# Designing a minibinder against a Chryseobacterium oranimense response regulator

Target sequence (the response regulator, possibly just one domain of it): MEEPIERNEIVFLLADDHSIVRQGMAILIDEVVPNSKIYQTSSSQQIVEMIKANGVEIAVIDAHFPDGNSLHIIPLMKTAKPDIKILVFTGLEEELHVLKFIKAGASGYVSKLSEETEIRQAISDIVHKGEYFSPLSRNLMLQLVQIRI

Starting binder, 65 residues: SLEEAIELLREIAGEDGKEQIEEFLEGYEELEEEMEEEGLDEEEREKRIARFFFRAYLSMRRANQ

A model of the two together, with the target as the first chain:
Amino acid sequence: MEEPIERNEIVFLLADDHSIVRQGMAILIDEVVPNSKIYQTSSSQQIVEMIKANGVEIAVIDAHFPDGNSLHIIPLMKTAKPDIKILVFTGLEEELHVLKFIKAGASGYVSKLSEETEIRQAISDIVHKGEYFSPLSRNLMLQLVQIRI
Amino acid sequence: SLEEAIELLREIAGEDGKEQIEEFLEGYEELEEEMEEEGLDEEEREKRIARFFFRAYLSMRRANQ
């Protein structure tokens, strides 16, 4: 005789200036993580306050907003909540951009050019493993580590 | 909204993306017919529409990379 354990609600923040992206990601998160609570913002300047106010555990953020660049916001997010997991979801694929976000404190990086199945995998991995990097990003990271070693 | 989605997709597709926009609009009409035949409630309709828009957005970004 065993009763179901009540699952904790996982709190997400989606930060992107396009409603299509926020609504689409919200649908994917709801499907991949059925017990999720999802907050949304179109403004990079609201991110840190919303993390504090709502107990955000996972933030999915675009790299670029009309009102700022997420690269500078990521350290502030980590200061506000040191154990927050940050998934960067953007159209930028340049090698230098990926490493900059990782060094700033990003937990994962997935491209908006990715197939939906990869985006779903990113959501699952950020929840269960605490990180995600696309095959391209992983290859770039490995190449750079090899060069430095 | 549909108008917001079309405007963003036109921006992504650029001047050369007329066929992509036409395909999006045709797919949306098909989606509306499907949803009406299935008798979806408003919440289900909104989810189907959001997914359709998102998939179109992703597909168009890949095609215009």

The site on the target has a largely nonpolar helical part, including Ile20, Val21, Gly24, Met25, Ile27, Leu28 and Ile119, together with Phe89 from a strand. It also includes the loop residues His18 and Lys112 to Glu115, and the charged helical residues Glu31, Glu116 and Arg120. The binder meets it mainly with helix 3, while binder Leu8 in helix 1 rests against target His18.

All structures and effects described here come from a structural model and remain unverified predictions. Each variant is built on, and compared with, the baseline: the best design up to that point.

## 1. Arg62Tyr

Binder Arg62, in helix 3, lies against target Leu113, hydrogen-bonds to the backbone of Ser114 and forms a salt bridge with Glu115. With tyrosine there, predicted affinity decreases sharply.

The model cannot place this variant reliably, so its contacts are unknown. Tyrosine cannot form the salt bridge, and its rigid ring probably suits this loop poorly.

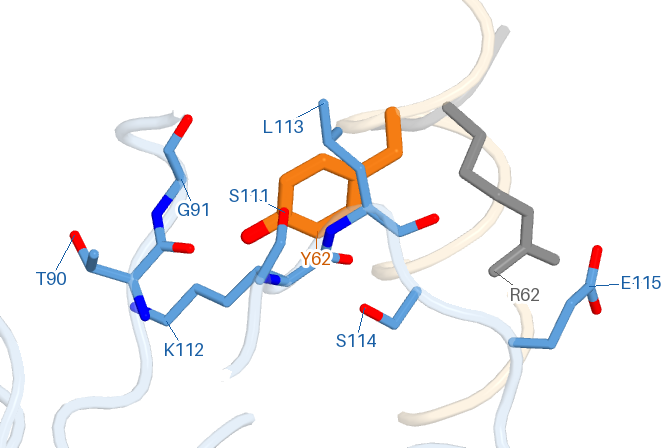
Arg62Tyr overlaid on the baseline pose near target Leu113, Ser114 and Glu115, with the old side chain gray, the new one orange and target residues blue. These views use one predicted model apiece and draw its polar contacts as dashes; the text follows the consensus of the predictions, so the two can differ.

## 2. Phe54Tyr, Leu58Ala, Arg61Lys and Arg62Lys

All four positions are in helix 3. Phe54 sits against target Val21, Gly24, Met25, Leu28 and Phe89, and Leu58 against target Lys112 and Ile119. Arg61 grazes target Gly91, Lys112 and Leu113, while Arg62 holds the Leu113 to Glu115 stretch.

This variant is far less likely to bind, by the model, and has no dependable pose. A hydroxyl in a nonpolar patch, lost leucine bulk or shorter basic side chains could each contribute.

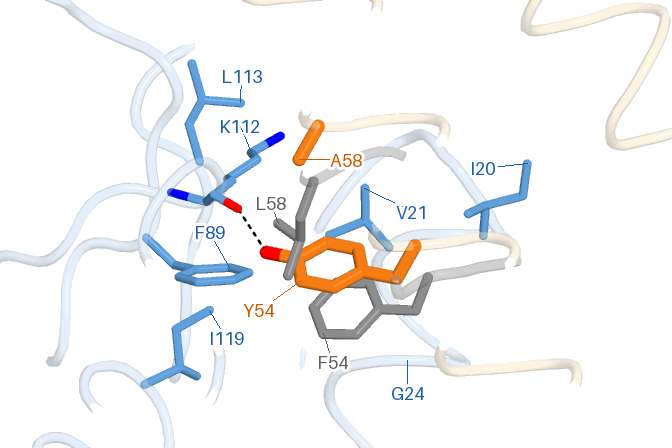
Phe54Tyr and Leu58Ala beside target Val21, Gly24, Phe89, Lys112 and Ile119.

## 3. Phe54Val

Here the binder ring that spans the target's Val21 to Leu28 surface and Phe89 becomes valine. The modelled interaction gets much weaker.

No clear binding mode emerges. Valine is nonpolar but probably too short to cover the patch, especially over target Gly24, whose lack of a side chain leaves room to fill.

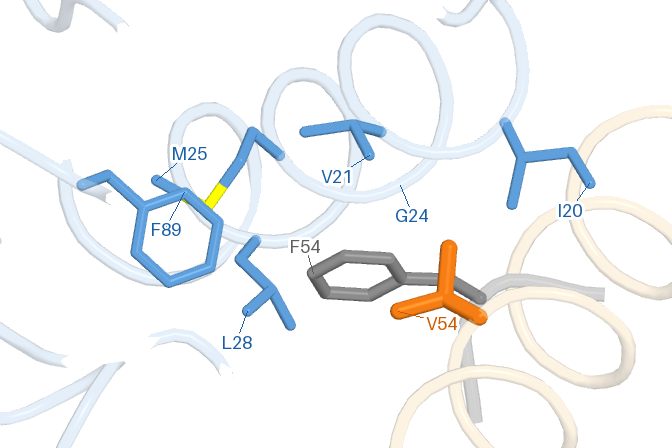
Phe54Val overlaid on the baseline pose, with target Val21, Gly24, Met25, Leu28 and Phe89.

## 4. Lys47Arg, Phe53Leu, Arg55Lys and Arg62Asn

In helix 3, Lys47 brushes target Ile27, Phe53 covers target Ile20, Arg55 pairs with target Glu116, and Arg62 with target Glu115. Together the substitutions are predicted to destabilize the complex severely.

The binder's placement becomes uncertain. Asparagine at 62 removes a positive charge, as tyrosine did, but the other three changes may matter too.

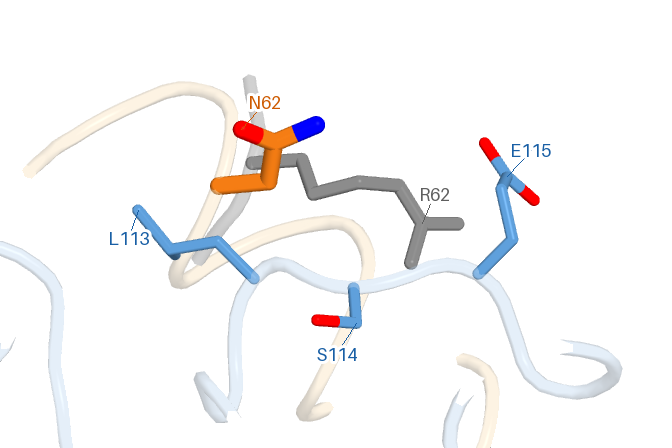
Arg62Asn next to target Leu113, Ser114 and Glu115.

## 5. Tyr57Phe

Binder Tyr57, in helix 3, contacts target Ile20, Val21 and Lys112. Phenylalanine keeps the ring and drops the hydroxyl. Predicted affinity decreases greatly.

The model offers no trustworthy pose. Since only the hydroxyl differs, it probably has a polar role, perhaps with target Lys112, although the baseline shows no such bond at this stage.

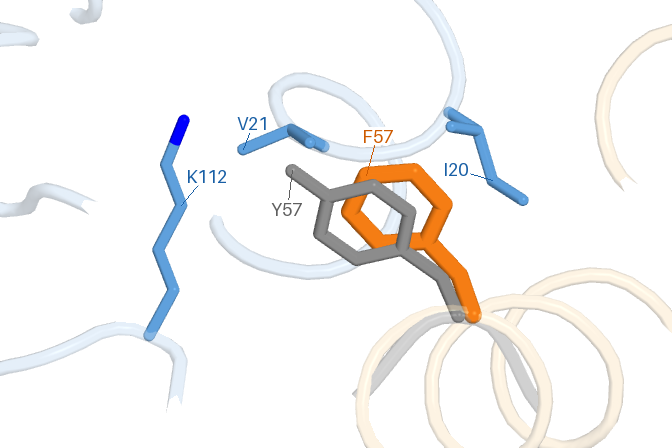
Tyr57Phe with target Ile20, Val21 and Lys112.

## 6. Lys47Trp, Arg51Ile, Arg55Tyr and Arg61Val

Four basic residues of helix 3 become neutral. Arg51 leans on target Ile27 and pairs with Glu31, near the like charge of Arg120. Arg55 pairs with target Glu116, while Lys47 and Arg61 touch the target only lightly.

The modelled interaction gets far weaker, and the binder finds no settled position. Losing both salt bridges is a plausible cause, though no substitution can be singled out.

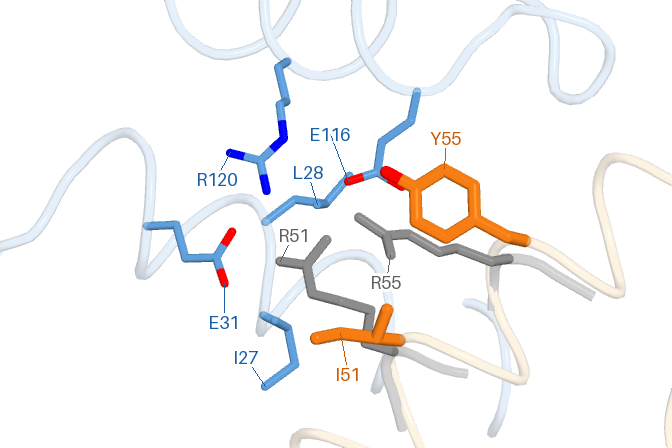
Arg51Ile and Arg55Tyr overlaid on the baseline pose, near target Ile27, Glu31, Glu116 and Arg120.

## 7. Leu58Phe

Binder Leu58 fits against target Lys112 and Ile119. With phenylalanine in its place, the binder is much less likely to bind, by the model.

Its orientation on the target is unresolved. Both side chains are hydrophobic, so shape is the likely problem: the ring may be too large or rigid for this space.

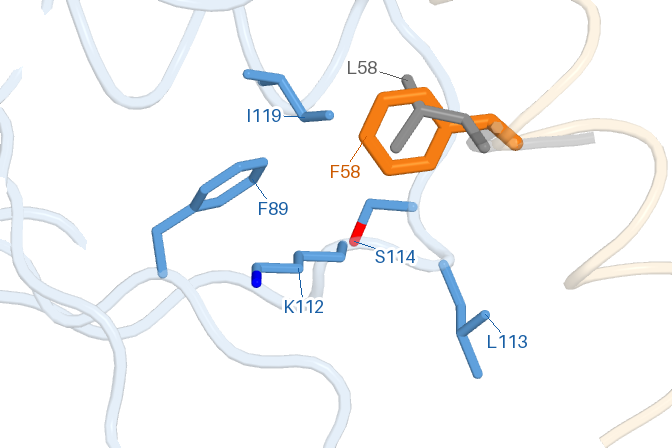
Leu58Phe among target Phe89, Lys112, Leu113 and Ile119.

## 8. Arg51Lys

Binder Arg51 lies on target Ile27 and bridges to Glu31, with Arg120 nearby. Substituting lysine is predicted to stabilize the complex, and this variant becomes the baseline.

Lys51 keeps the same packing, salt bridge and like-charged neighbour, so the contacts do not explain the gain. Its smaller charged group may simply fit better between target Glu31 and Arg120.

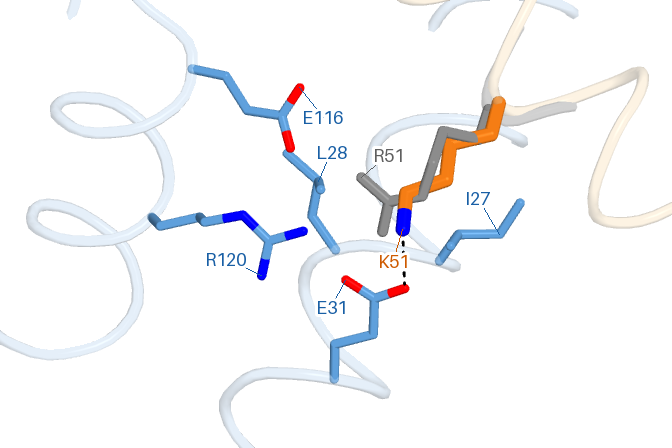
Arg51Lys with target Ile27, Glu31 and Arg120.

## 9. Ala5Phe

Binder Ala5, in helix 1, only just reaches target Ile20. Placing phenylalanine here is predicted to destabilize the complex strongly.

The model loses any definite pose. A light contact need not mean spare room, and the ring may crowd either the target or the binder's own helices.

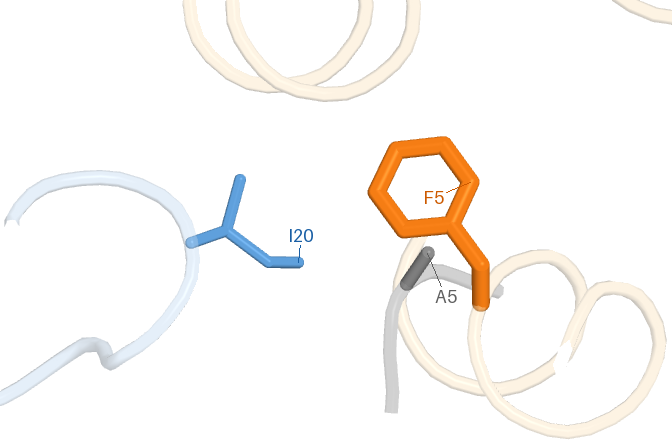
Ala5Phe beside target Ile20.

## 10. Arg61Met

Binder Arg61 skims target Gly91, Lys112 and Leu113. With methionine, predicted affinity increases, and the substitution joins Lys51 in the baseline.

Met61 packs against target Lys112. A flexible, neutral side chain can lie along the hydrocarbon part of a lysine, and it probably also helps to remove a positive charge from beside that residue.

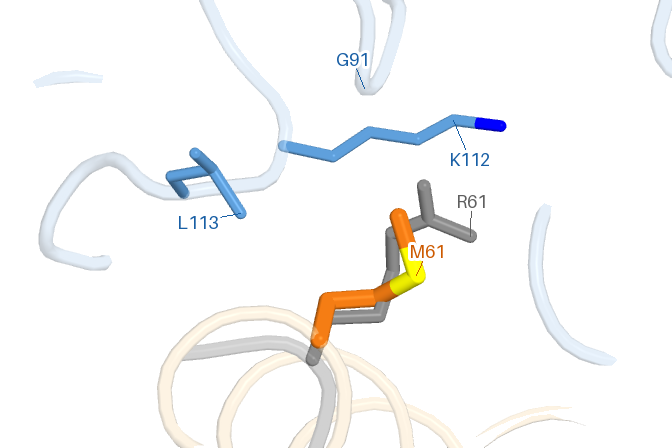
Arg61Met near target Gly91, Lys112 and Leu113.

## 11. Glu4Met, Phe54Met, Tyr57Glu and Met61Gln

Glu4, in helix 1, brushes target Ile20, and Phe54 covers the nonpolar patch around target Gly24. In the present baseline, Tyr57 rests on target Val21 and Lys112 and hydrogen-bonds to Lys112, which Met61 also contacts.

The variant is far less likely to bind, by the model, and cannot be positioned with confidence. Removing two interface rings at once is a likely cause, but the four effects cannot be separated.

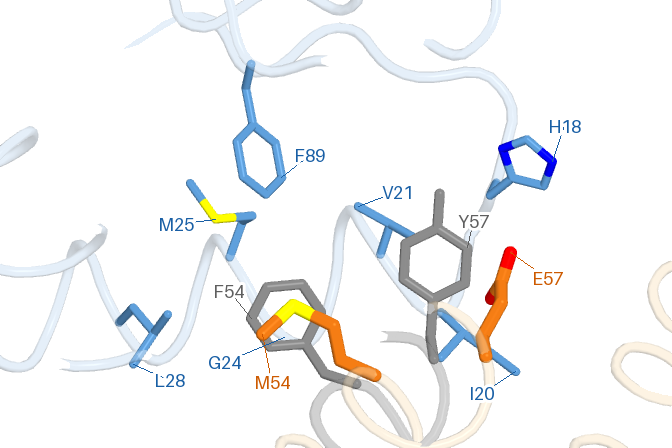
Phe54Met and Tyr57Glu with target Ile20, Val21, Gly24, Met25, Leu28 and Phe89.

## 12. Glu38Leu

Binder Glu38, in helix 2, has no persistent contact with the target. Changing it to leucine leaves predicted affinity about the same, and the baseline stands.

Leu38 also stays clear of the target. Elsewhere, binder Met61 gains contact with target Leu113 while binder Leu58 loses contact with target Lys112, with no evident net effect.

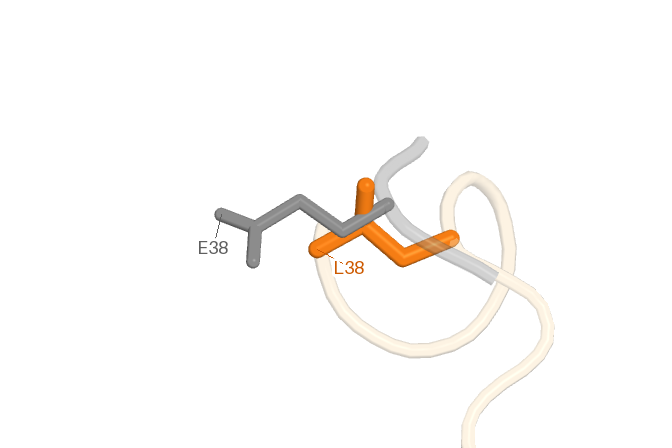
Glu38Leu, with no target residue close enough to draw.

## 13. Ile6Val

Binder Ile6, in helix 1, makes no steady contact with the target. With valine, the modelled interaction is essentially unchanged, and the substitution is not kept.

Val6 is likewise off the interface, and the binder apparently tolerates losing one carbon here.

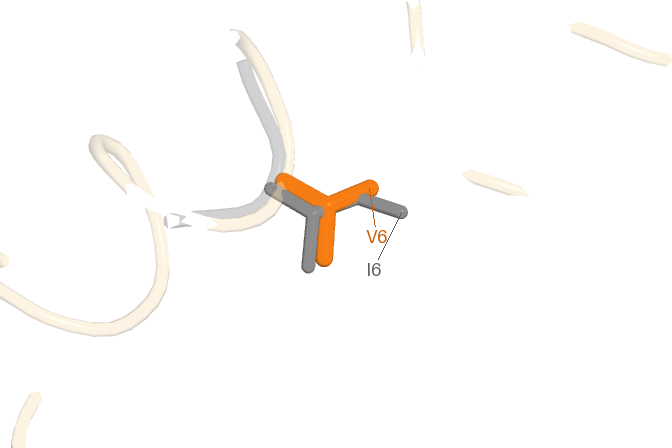
Ile6Val, with no target residue in drawing range.

## 14. Ile49Arg

Ile49 belongs to binder helix 3 but does not engage the target. The arginine variant is about as likely to bind as the baseline, by the model, so isoleucine stays.

Arg49 finds no target partner either. A hydrogen bond appears between binder Glu4 and target Ser19, but brings no clear predicted benefit.

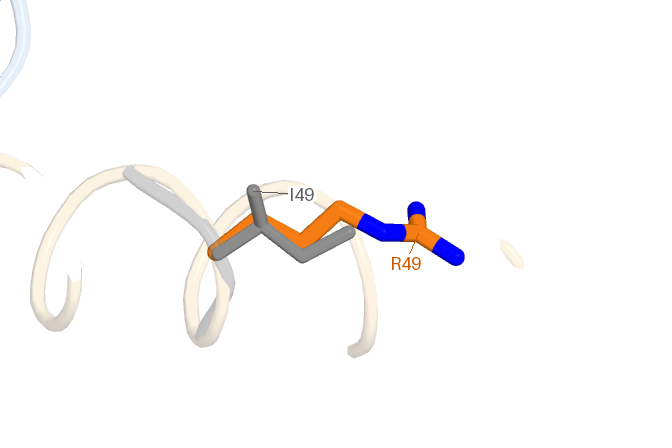
Ile49Arg, with no target residue near enough to show.

## 15. Glu19Asp, Lys47Ile, Met60Phe and Gln65His

Binder Glu19 in helix 2 and Met60 in helix 3 have no lasting target contacts. Lys47 grazes target Ile27, and Gln65, in the binder's terminal loop, rests on target Leu113. The modelled interaction gets stronger, and all four substitutions enter the baseline.

Asp19 and Phe60 remain off the interface, Ile47 still only grazes Ile27, and His65 rests on Leu113. These contacts leave the gain unexplained, and no single substitution can take the credit.

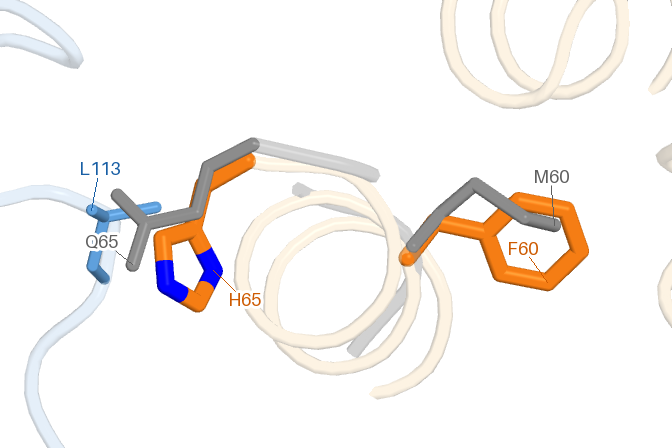
Gln65His and Met60Phe, with target Leu113.

## 16. Ile47Val

Binder Ile47 makes glancing contact with target Ile27. Valine is predicted neither to stabilize nor to destabilize the complex appreciably, so Ile47 remains.

Val47 does pack more fully on target Ile27. This position seems to accept either branched side chain, and a closer contact need not improve the prediction.

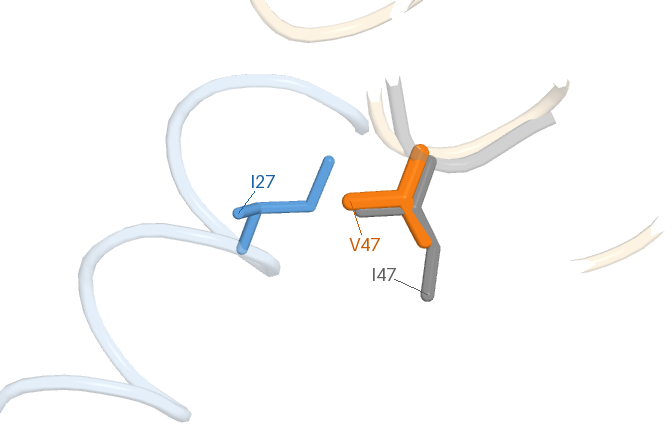
Ile47Val beside target Ile27.

## 17. Leu8Phe, Phe54Leu, Leu58Met and Arg62Lys

Leu8 touches target His18, Phe54 covers the patch around target Gly24, Leu58 meets target Lys112 and Ile119, and Arg62 holds the target's Leu113 to Glu115 loop. Predicted affinity decreases steeply.

No credible pose remains. Each substitution preserves hydrophobicity or charge but alters shape, which suggests that chemical class alone is not enough at one or more of these positions.

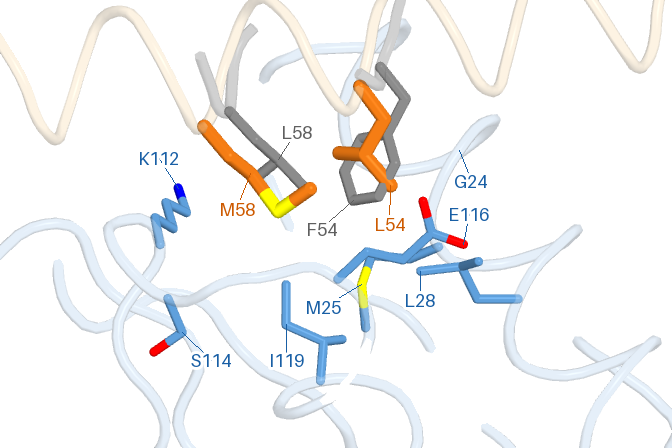
Phe54Leu and Leu58Met near target Gly24, Met25, Leu28, Lys112 and Ile119.

## 18. Ile47Ala, Phe54Tyr, Arg55Ile and Tyr57Pro

Along helix 3, Ile47 brushes target Ile27 and Phe54 fills the nonpolar patch. Arg55 pairs with target Glu116, now near Arg120, and Tyr57 contacts target Val21 and hydrogen-bonds to Lys112.

The set is predicted to destabilize the complex greatly, leaving the binding mode undefined. Proline may disrupt the helix, and the Arg55 salt bridge and Tyr57 hydroxyl are both gone, so several causes are possible.

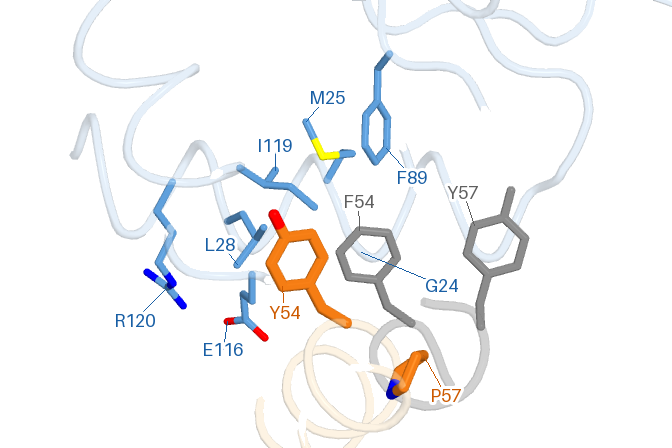
Phe54Tyr and Tyr57Pro overlaid on the baseline pose, with target Gly24, Met25, Leu28, Phe89 and Ile119.

## 19. Phe54Tyr

This substitution adds only a hydroxyl to the binder ring that contacts target Val21, Gly24, Met25, Leu28 and Phe89. The modelled interaction gets much weaker.

The model cannot settle on a pose. The hydroxyl probably lacks room or a polar partner in this patch. This substitution alone could account for the losses in variants 2 and 18, so those say little about their other changes.

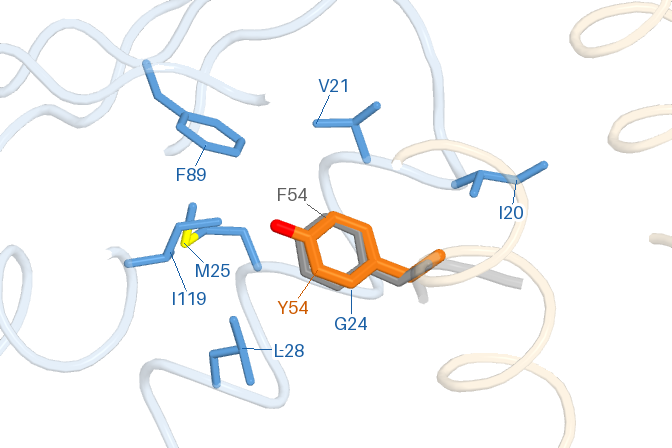
Phe54Tyr among target Val21, Gly24, Met25, Leu28 and Phe89.

## The best design

Variant 15 is the best overall: SLEEAIELLREIAGEDGKDQIEEFLEGYEELEEEMEEEGLDEEEREIRIAKFFFRAYLSFMRANH

It carries Glu19Asp, Lys47Ile, Arg51Lys, Met60Phe, Arg61Met and Gln65His. By the model, it is far more likely to bind than the starting design, and its interface is predicted with confidence.

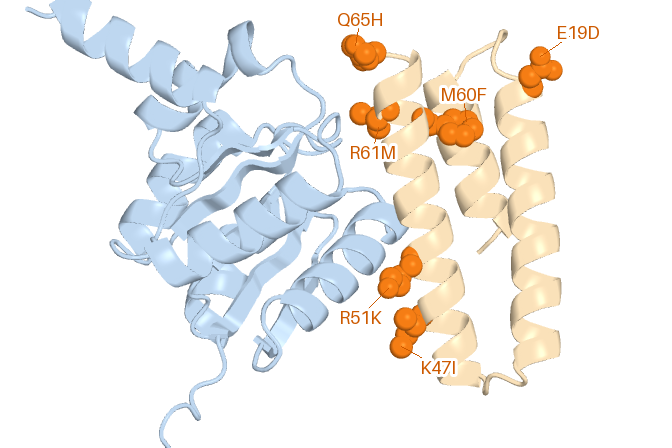
The final complex, with the target pale blue, the binder pale orange and side chains that differ from the start as orange spheres.

## What this target wants from a binder

The predictions favor a helix with closely fitted side chains at its centre. Binder position 54 calls for phenylalanine over the target's patch around Gly24, where both valine and tyrosine fare badly. Position 57 favors tyrosine, hydroxyl included, by target Val21 and Lys112, and position 58 favors leucine over phenylalanine against target Ile119.

Around this centre, the favored designs place positive charges opposite the target's glutamates: Lys51 at Glu31, Arg55 at Glu116 and Arg62 at Glu115. Lysine is preferred to arginine at 51, while the evidence for Arg55 comes only from combined substitutions. Beside target Lys112, neutral Met61 is preferred to arginine. Binder Leu8, Phe53 and His65 add packing on target His18, Ile20 and Leu113, respectively, though none is tested alone.

The predictions argue against a bulky ring at binder position 5, against giving up the charge at 62, and against assuming that a similar side chain is safe at 54, 57 or 58. The single substitutions at 6, 38 and 49, away from the interface, and valine for isoleucine at 47 make little predicted difference.